# Side-chain replacements in a minibinder against a Turnera subulata cystatin domain

The target is a cystatin domain-containing protein from Turnera subulata.

Target sequence: MLLVTIEAGGWAPIKDVEDLHVREVAQYAVSEHGRLKHLQLKLDKVVEGETQKDSGITYRLVLTVEEKGADTKDYTVVVVEENAKLHLKYFKKMT

Starting minibinder, 75 residues: NNYETQIIKKKAGKYYIFVYDFDDSGYGKWAAFEIKDDDGDLSATYKSFNYEFLKDAKFKLVKKDGEYTAEVISV

A model of the two together, with the target as the first chain:
Amino acid sequence: MLLVTIEAGGWAPIKDVEDLHVREVAQYAVSEHGRLKHLQLKLDKVVEGETQKDSGITYRLVLTVEEKGADTKDYTVVVVEENAKLHLKYFKKMT
Amino acid sequence: NNYETQIIKKKAGKYYIFVYDFDDSGYGKWAAFEIKDDDGDLSATYKSFNYEFLKDAKFKLVKKDGEYTAEVISV
């Protein structure tokens, strides 16, 4: 029942947000956003996340990110992994 | 060297070294290594998804009070 619901287009929760690959996806998002916006951002941790599988894997993650010289903030990010390449689709501070 | 390191503790007592190529645009490139602790004999094994970047890096690894530190000594 749960497996069918998830495969019908739902998002599957990430069981281990400290998984190495998940952390690397999060690091990509932070690094790419910092590059595009000329911000010095440091990934603190992945708080929670979900995956959606299609032709690749889409990650929707909540991260804590340190803005250099400031406190950490929570962000929602979306990254698409396709053909062993990552593409940042969304990076927004949570309020 | 402009390589910064970060130690990440994972489940089941596993620890990783994240090595960053720090520049003005942030952390544009990274590599990940797993710390192996064989009765105090410390080593690092390349585990990064991000293929080949810093694969041959060497570290000075120290364990103090149950915490690891790592410093890149060569690439």

All structures and binding effects described here are inferred by computation, and none has been measured.

## 1. I8V

The replacement I8V, in the binder's first strand, leaves predicted affinity essentially unchanged. Ile8 rests against target Arg23, and valine, also branched and nonpolar, keeps that contact. The extra carbon of isoleucine appears to add little here. The starting design remains the parent, the best design so far and the basis of the next step.

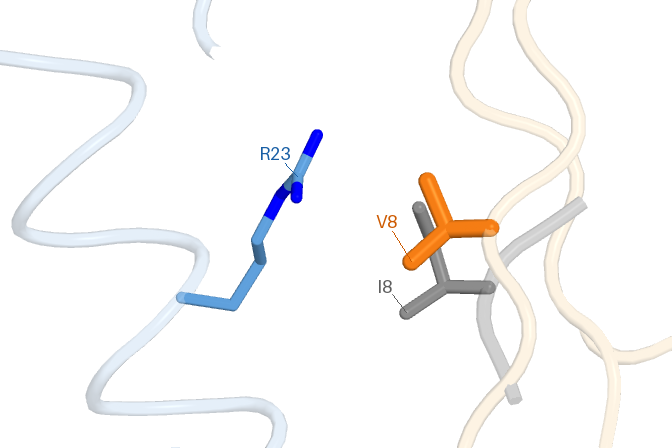
I8V beside target Arg23, with the old side chain in gray, the new one in orange and the target in blue. Each close-up shows one of several predicted models, with close polar atoms joined by dashes; the discussion ignores those that don't recur across predictions.

## 2. D24Q, Y27F, A32G and F49M

With D24Q, Y27F, A32G and F49M together, the modelled interface deteriorates sharply. In the parent, loop residue Phe49 lies against target His21 and Glu24 and hydrogen-bonds to Glu24 through its backbone, while the other three positions only graze the target. The variant cannot be placed reliably. Loss of the Phe49 ring may contribute, as may a flexible glycine in the third strand, but neither is isolated.

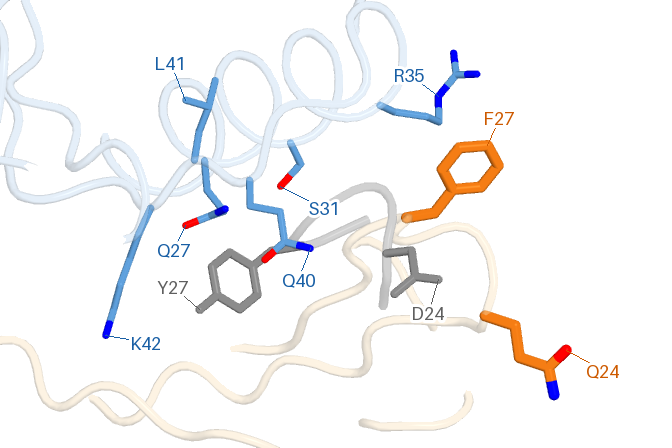
Y27F and D24Q overlaid on the parent's pose, near target Gln27, Ser31, Gln40 and Lys42.

## 3. G26S

Predicted affinity falls with G26S. Gly26 sits in a binder loop without any lasting target contact, and the serine variant has no well-defined binding mode. The contacts do not explain the loss, and the parent keeps its glycine.

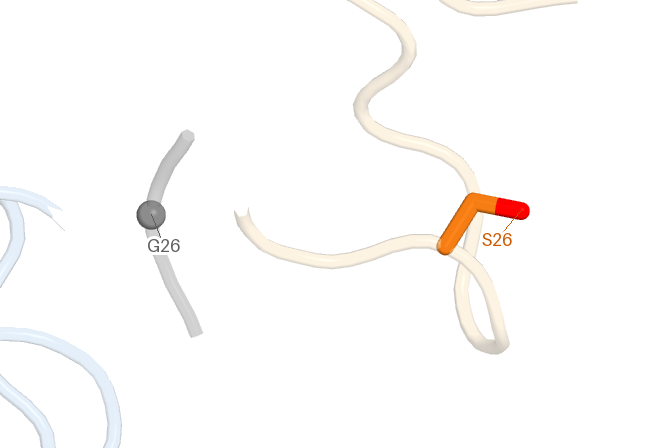
G26S overlaid on the parent's pose, with no target residue close enough to draw.

## 4. E4Y, Q6T, K10E and F18Y

This step combines E4Y, Q6T, K10E and F18Y, and predicted affinity falls steeply. Along the parent's first strand, Glu4 forms a salt bridge with target Lys42, Gln6 hydrogen-bonds to target Arg23, and Lys10 lies against target Glu18. In the second strand, Phe18 covers target Leu20, Arg23 and Glu24. Altering all of these at once leaves no dependable pose, and the damage cannot be assigned to any one replacement.

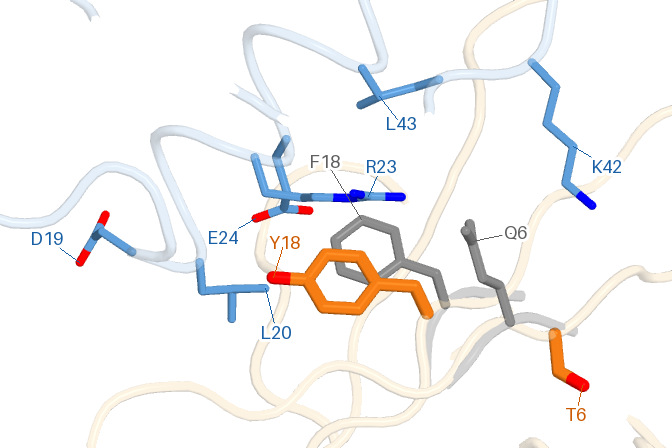
F18Y and Q6T superimposed on the parent's pose, with target Leu20, Arg23, Glu24 and Lys42.

## 5. Q6F, K11R, A32R and N50Q

The modelled interface deteriorates severely under Q6F, K11R, A32R and N50Q. Phenylalanine cannot reproduce the side-chain hydrogen bond from binder Gln6 to target Arg23. Arginine also puts a long, charged group where the small Ala32 just reaches target Leu20 and Glu24. Either could be costly, but the variant's placement is too uncertain to tell, and the starting design stays as parent.

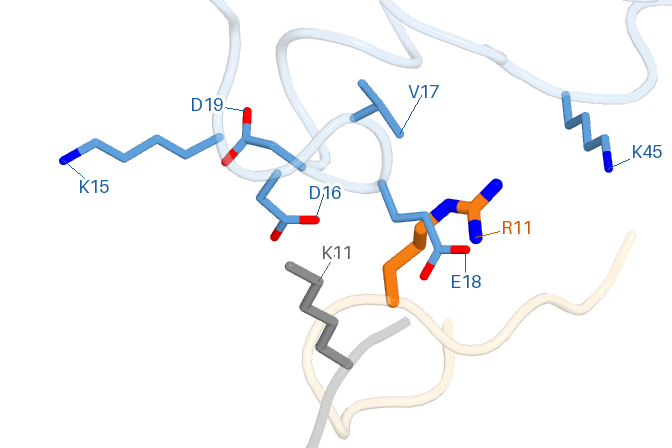
K11R overlaid on the parent's pose, near target Lys15, Asp16 and Glu18.

## 6. K10S and A12N

With K10S and A12N, predicted affinity rises. Binder Lys10 lies against target Glu18, whereas Ser10 hydrogen-bonds to target Asp16, which the new Asn12 only brushes. Between them, binder Lys11 gains hydrogen bonds to the backbone of target Lys15 and, through its own backbone, to Asp16. Binder Ile8 now reaches target Glu18, although Phe18 and Trp30 give up some contact around target Glu24.

A shorter side chain at position 10 may let this segment approach the target loop more closely, but the two replacements are not separated. Both pass into the new parent.

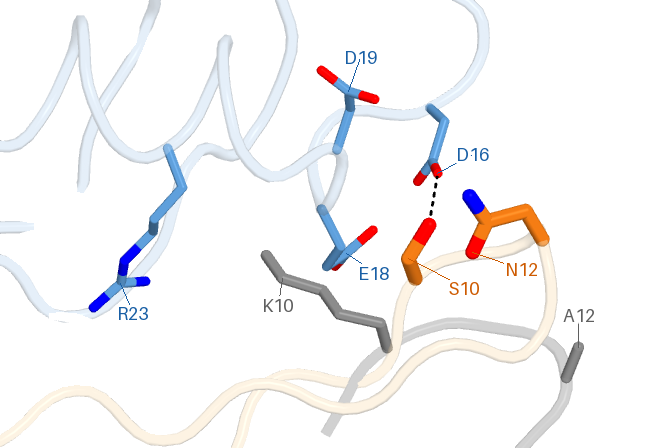
K10S and A12N with target Asp16, Glu18, Asp19 and Arg23.

## 7. K11P, Y16P, F18H and A32V

Introducing K11P, Y16P, F18H and A32V makes the modelled interface deteriorate sharply. Proline lacks a backbone amide hydrogen, so it could disrupt both the bonding of binder Lys11 to the target loop and the strand that holds Tyr16 against target Leu20. Histidine also offers Leu20 a more polar ring than Phe18 does. These remain inferences, since no reliable complex emerges.

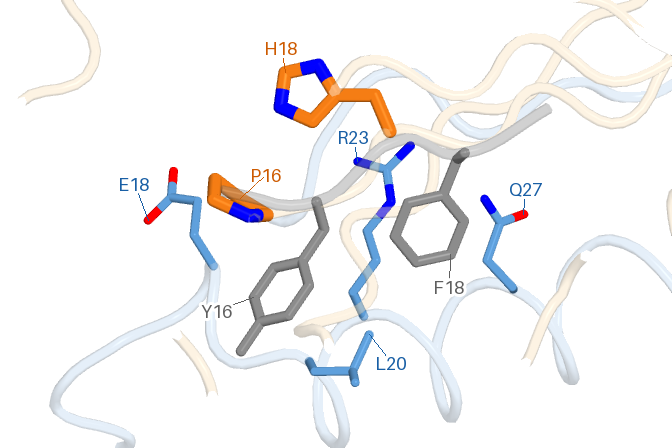
F18H and Y16P laid onto the parent's pose, with target Glu18, Leu20, Arg23 and Gln27.

## 8. Q6A

Predicted affinity falls when Q6A is made alone. Binder Gln6 hydrogen-bonds to target Arg23 and to the backbone of target Asp44, linking a helix and a strand. Alanine makes no persistent contact, and other interactions shift, with binder Phe22 leaving target Lys42. The reach and polar tip of glutamine seem to matter, and the parent retains it.

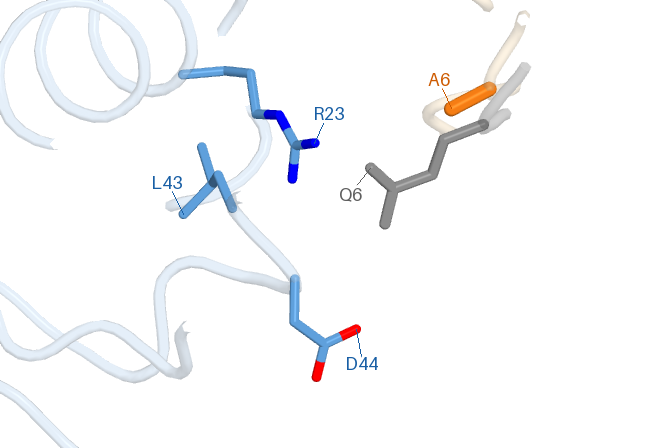
Q6A with target Arg23, Leu43 and Asp44.

## 9. G26S

G26S is now made in the parent carrying Ser10 and Asn12, and the modelled interface improves. Where glycine has no stable contact, binder Ser26 makes only a glancing one with target Gln40, too little to explain the gain. The opposite result in step 3 suggests that the effect depends on the surrounding sequence. Ser26 is carried forward.

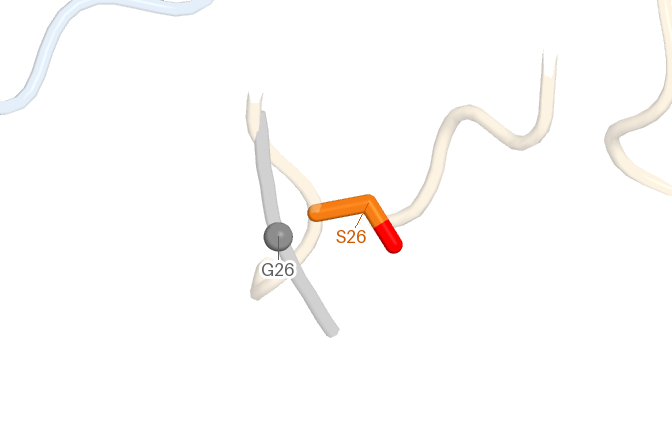
G26S in close-up, with no target residue near enough to be shown.

## 10. S10E

The replacement S10E causes predicted affinity to fall. The hydrogen bond from binder Ser10 to target Asp16 disappears. Glutamate reaches the backbone of target Leu20 instead, but brings its negative charge close to target Asp19. Repulsion in this acidic stretch probably outweighs the new hydrogen bond, and serine stays.

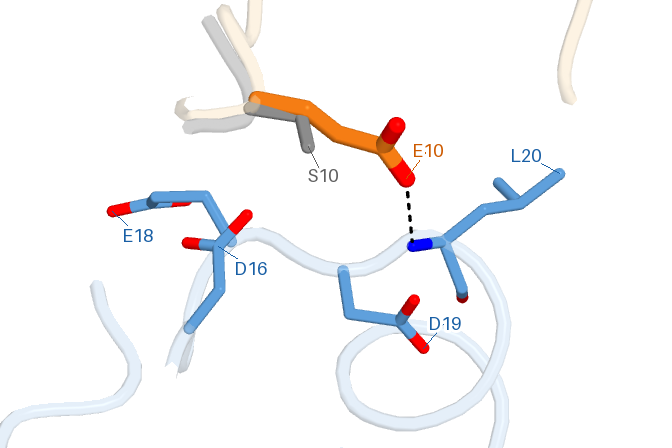
S10E among target Asp16, Glu18, Asp19 and Leu20.

## 11. I8V, Y16E, Y20K and S25F

Under I8V, Y16E, Y20K and S25F, predicted affinity falls a long way. Two aromatic residues of the binder's second strand become charged: Tyr16, which rests on target Leu20, and Tyr20, which hydrogen-bonds to target Arg23 and Gln27 and touches Lys42. A lysine near those basic residues is plausibly unfavorable, as is a glutamate beside leucine. The variant has no trustworthy pose in which to check either idea.

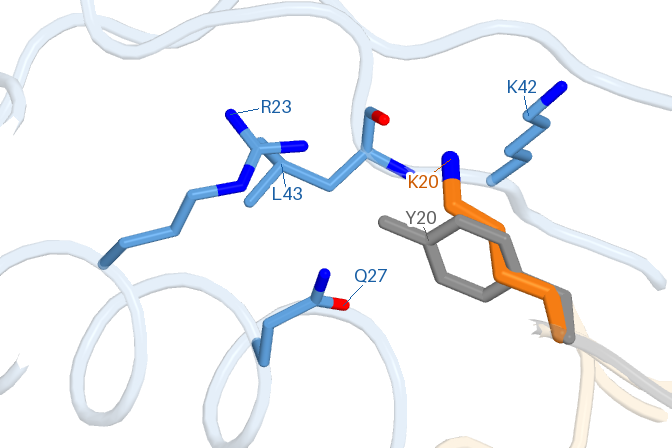
Y20K overlaid on the parent's pose, with target Arg23, Gln27, Lys42 and Leu43.

## 12. F18W

The modelled interface improves with F18W. From the binder's second strand, Phe18 meets the target's helical residues Leu20, Arg23 and Gln27. Tryptophan keeps these contacts and extends to Glu24. Binder Ser48 also settles against Glu24 as Trp30 withdraws from it, and Ser10 meets target Glu18. The broader ring probably covers more of the leucine and the nonpolar stems of its polar neighbors. Trp18 joins the parent.

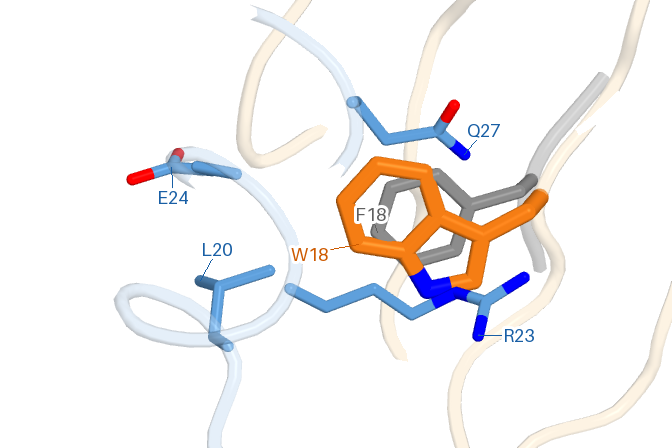
F18W against target Leu20, Arg23, Glu24 and Gln27.

## 13. N12A

N12A restores the original loop residue, and predicted affinity falls steeply. Asparagine and alanine both merely skim target Asp16, so the local contacts do not account for the result. The losses appear elsewhere: binder Tyr20 and Ser48 no longer nestle against target Gln27 and Glu24, respectively, and binder Gly28 loses its backbone hydrogen bond to target Ser31. The parent is unchanged.

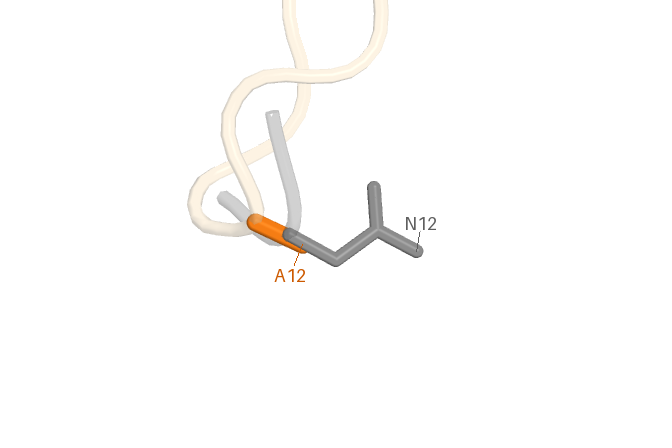
N12A in close-up, with no target residue within drawing range.

## 14. E4Q, Q6Y, K9N and S25L

Together, E4Q, Q6Y, K9N and S25L leave predicted affinity about level. The salt bridge from binder Glu4 to target Lys42 is lost, along with the hydrogen bonds of Gln6. In exchange, binder Tyr6 hydrogen-bonds to Lys42 and the backbone of Leu25 bonds to target Gln40, while position 9 stays peripheral. Gains and losses appear to cancel, and none of the four is kept.

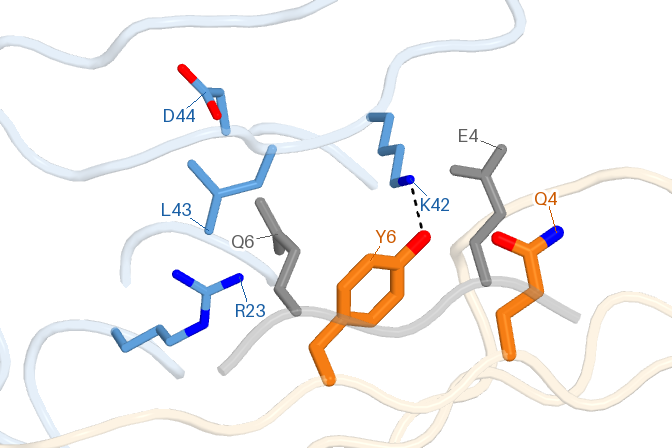
Q6Y and E4Q with target Arg23, Lys42, Leu43 and Asp44.

## 15. I8V, N12A, F22I and T69S

Combining I8V, N12A, F22I and T69S makes predicted affinity rise. Binder Val8 preserves the contacts with target Glu18 and Arg23, and the backbone of Ala12 now hydrogen-bonds to target Asp16. Ile22 gives up the contacts of Phe22 with target Gln40 and Lys42, while position 69 remains off the interface. Binder Ser26 gains hydrogen bonds to target Ser31 and the backbone of Arg35.

The smaller residue at position 22 may let the loop around Ser26 settle differently, though no replacement can be credited alone. All four enter the parent, including the N12A that is so costly by itself in step 13.

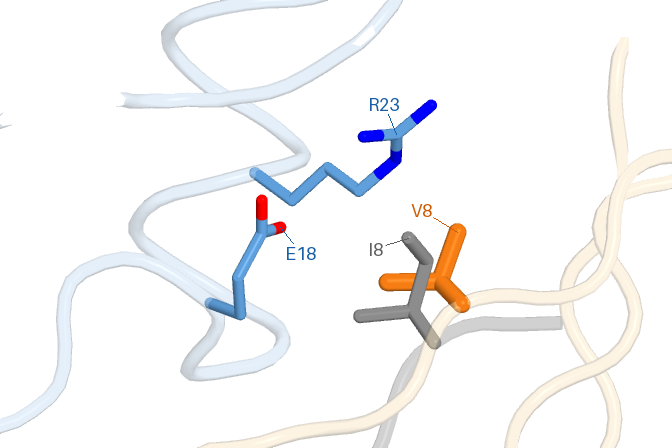
I8V beside target Glu18 and Arg23.

## 16. Y27W

With Y27W, the modelled interface deteriorates greatly. Binder loop residue Tyr27 hydrogen-bonds through its backbone to target Gln27 and Ser31 and leans on Lys42. Tryptophan touches target Gln40 and Lys42 but loses those bonds, and neighboring Ser26 loses its bond to Ser31. The bulkier ring seems to displace the loop, at a cost that a new bond from binder Ser25 to Gln40 does not repay. Tyr27 is retained.

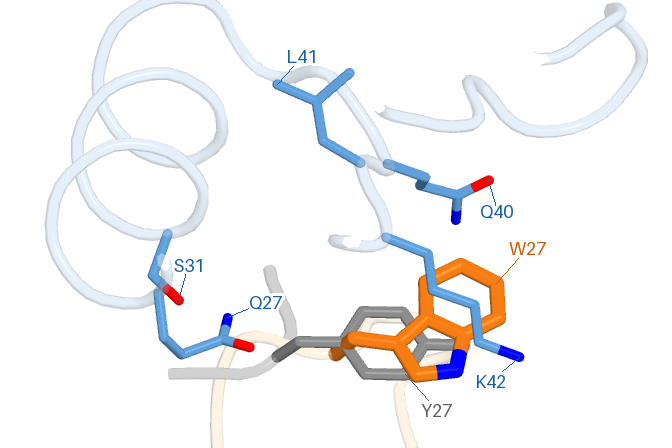
Y27W with target Gln27, Ser31, Gln40 and Lys42.

## 17. Q6E, Y16W, Y20L and Y27E

This step makes Q6E, Y16W, Y20L and Y27E, and predicted affinity falls sharply. All four positions touch the target in the parent. Glutamate lacks the amide donor of binder Gln6, which bonds to the backbone of target Leu43 and Asp44, and leucine lacks the hydroxyl of Tyr20, which bonds to target Gln27. With no credible pose for the variant, the individual effects stay unresolved.

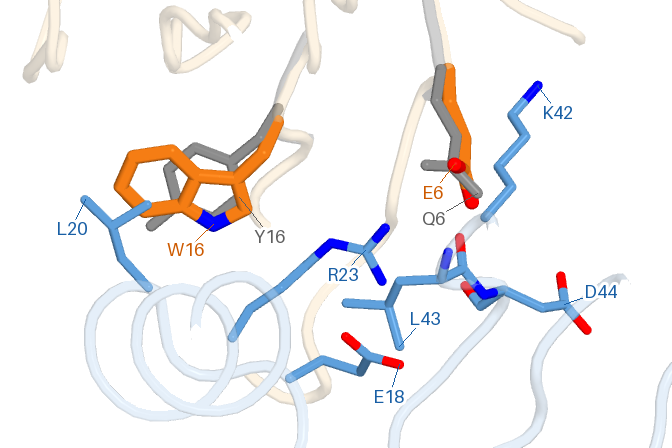
Q6E and Y16W superimposed on the parent's pose, near target Leu20, Arg23, Leu43 and Asp44.

## 18. Y16W

Y16W on its own makes the modelled interface deteriorate. Binder Trp16 still meets target Leu20 and adds a hydrogen bond to the backbone of target Glu18. However, binder Trp18 loses contact with Leu20, and Gln6 and Ser26 lose their bonds to target Leu43 and Ser31, respectively. Two neighboring tryptophans may crowd this part of the strand, and the parent keeps Tyr16.

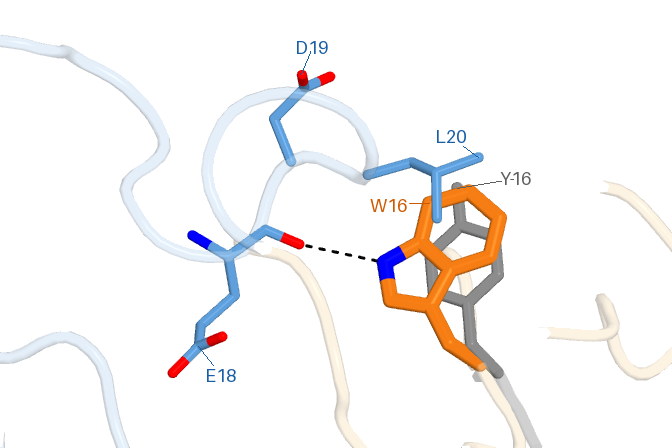
Y16W with target Glu18, Asp19 and Leu20.

## 19. V8A, Y20R, Y27F and K47N

After V8A, Y20R, Y27F and K47N, predicted affinity falls heavily. Alanine offers less surface than binder Val8 presents to target Glu18 and Arg23, and arginine puts a positive charge where Tyr20 engages target Gln27. Binder Tyr27 loses only its hydroxyl, and Lys47 is marginal to the interface. The first two changes are plausible causes, but the variant lacks a reliable placement, and the parent stands.

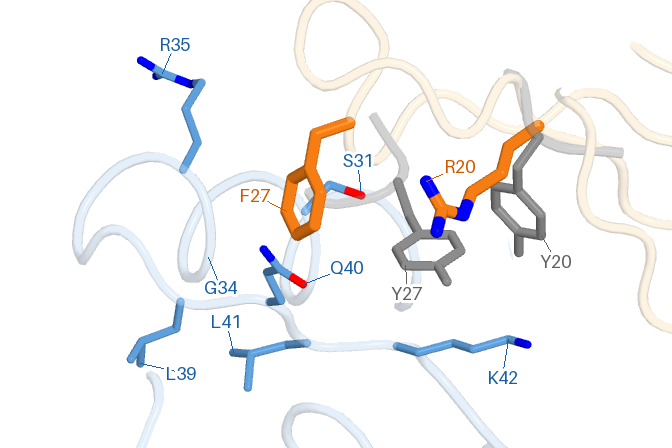
Y27F and Y20R laid onto the parent's pose, near target Ser31, Arg35, Gln40 and Lys42.

## The resulting design and the target's preferences

The best design overall comes from step 15: NNYETQIVKSKAGKYYIWVYDIDDSSYGKWAAFEIKDDDGDLSATYKSFNYEFLKDAKFKLVKKDGEYSAEVISV

It differs from the start by I8V, K10S, F18W, F22I, G26S and T69S, with position 12 back at alanine. Its predicted affinity is far higher than that of the starting design, and its interface is modelled with confidence.

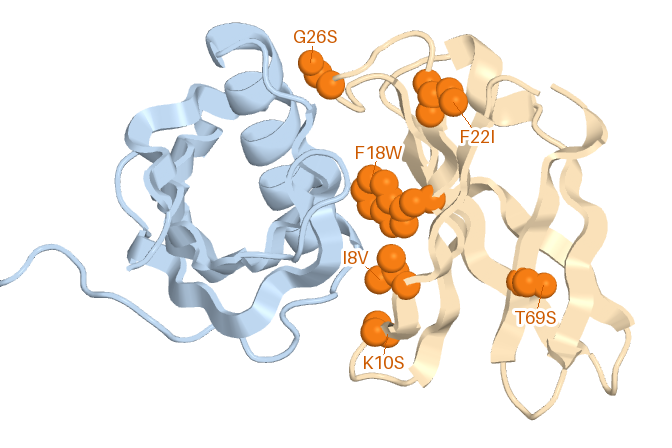
The whole final complex, with the target in pale blue, the binder in pale orange and the side chains that differ from the start as orange spheres.

The predictions favor an aromatic binder face against the target's helical Leu20, Arg23, Glu24 and Gln27. Binder Trp18 is central, supported by Tyr16, Tyr20 and Trp30, with Ser48 hydrogen-bonding to Glu24. In the binder's first strand, Glu4 pairs with target Lys42, position 6 suits a neutral hydrogen-bonding side chain with the reach of glutamine, and position 8 accepts valine or isoleucine.

At the edges, the models favor small side chains and backbone hydrogen bonds. Binder Ser10 sits by the target's acidic loop, where the backbones of Lys11 and Ala12 engage target Asp16, while binder Ser26 and Tyr27 hold target Gln27, Ser31 and Arg35.

The predictions argue against alanine at binder position 6, glutamate at 10, and tryptophan at 16 or 27. On the weaker evidence of combined replacements, they also disfavor proline or charged residues in place of the second strand's tyrosines. Preferences at positions 12 and 26 appear to depend on the rest of the binder and are best reassessed in each new parent.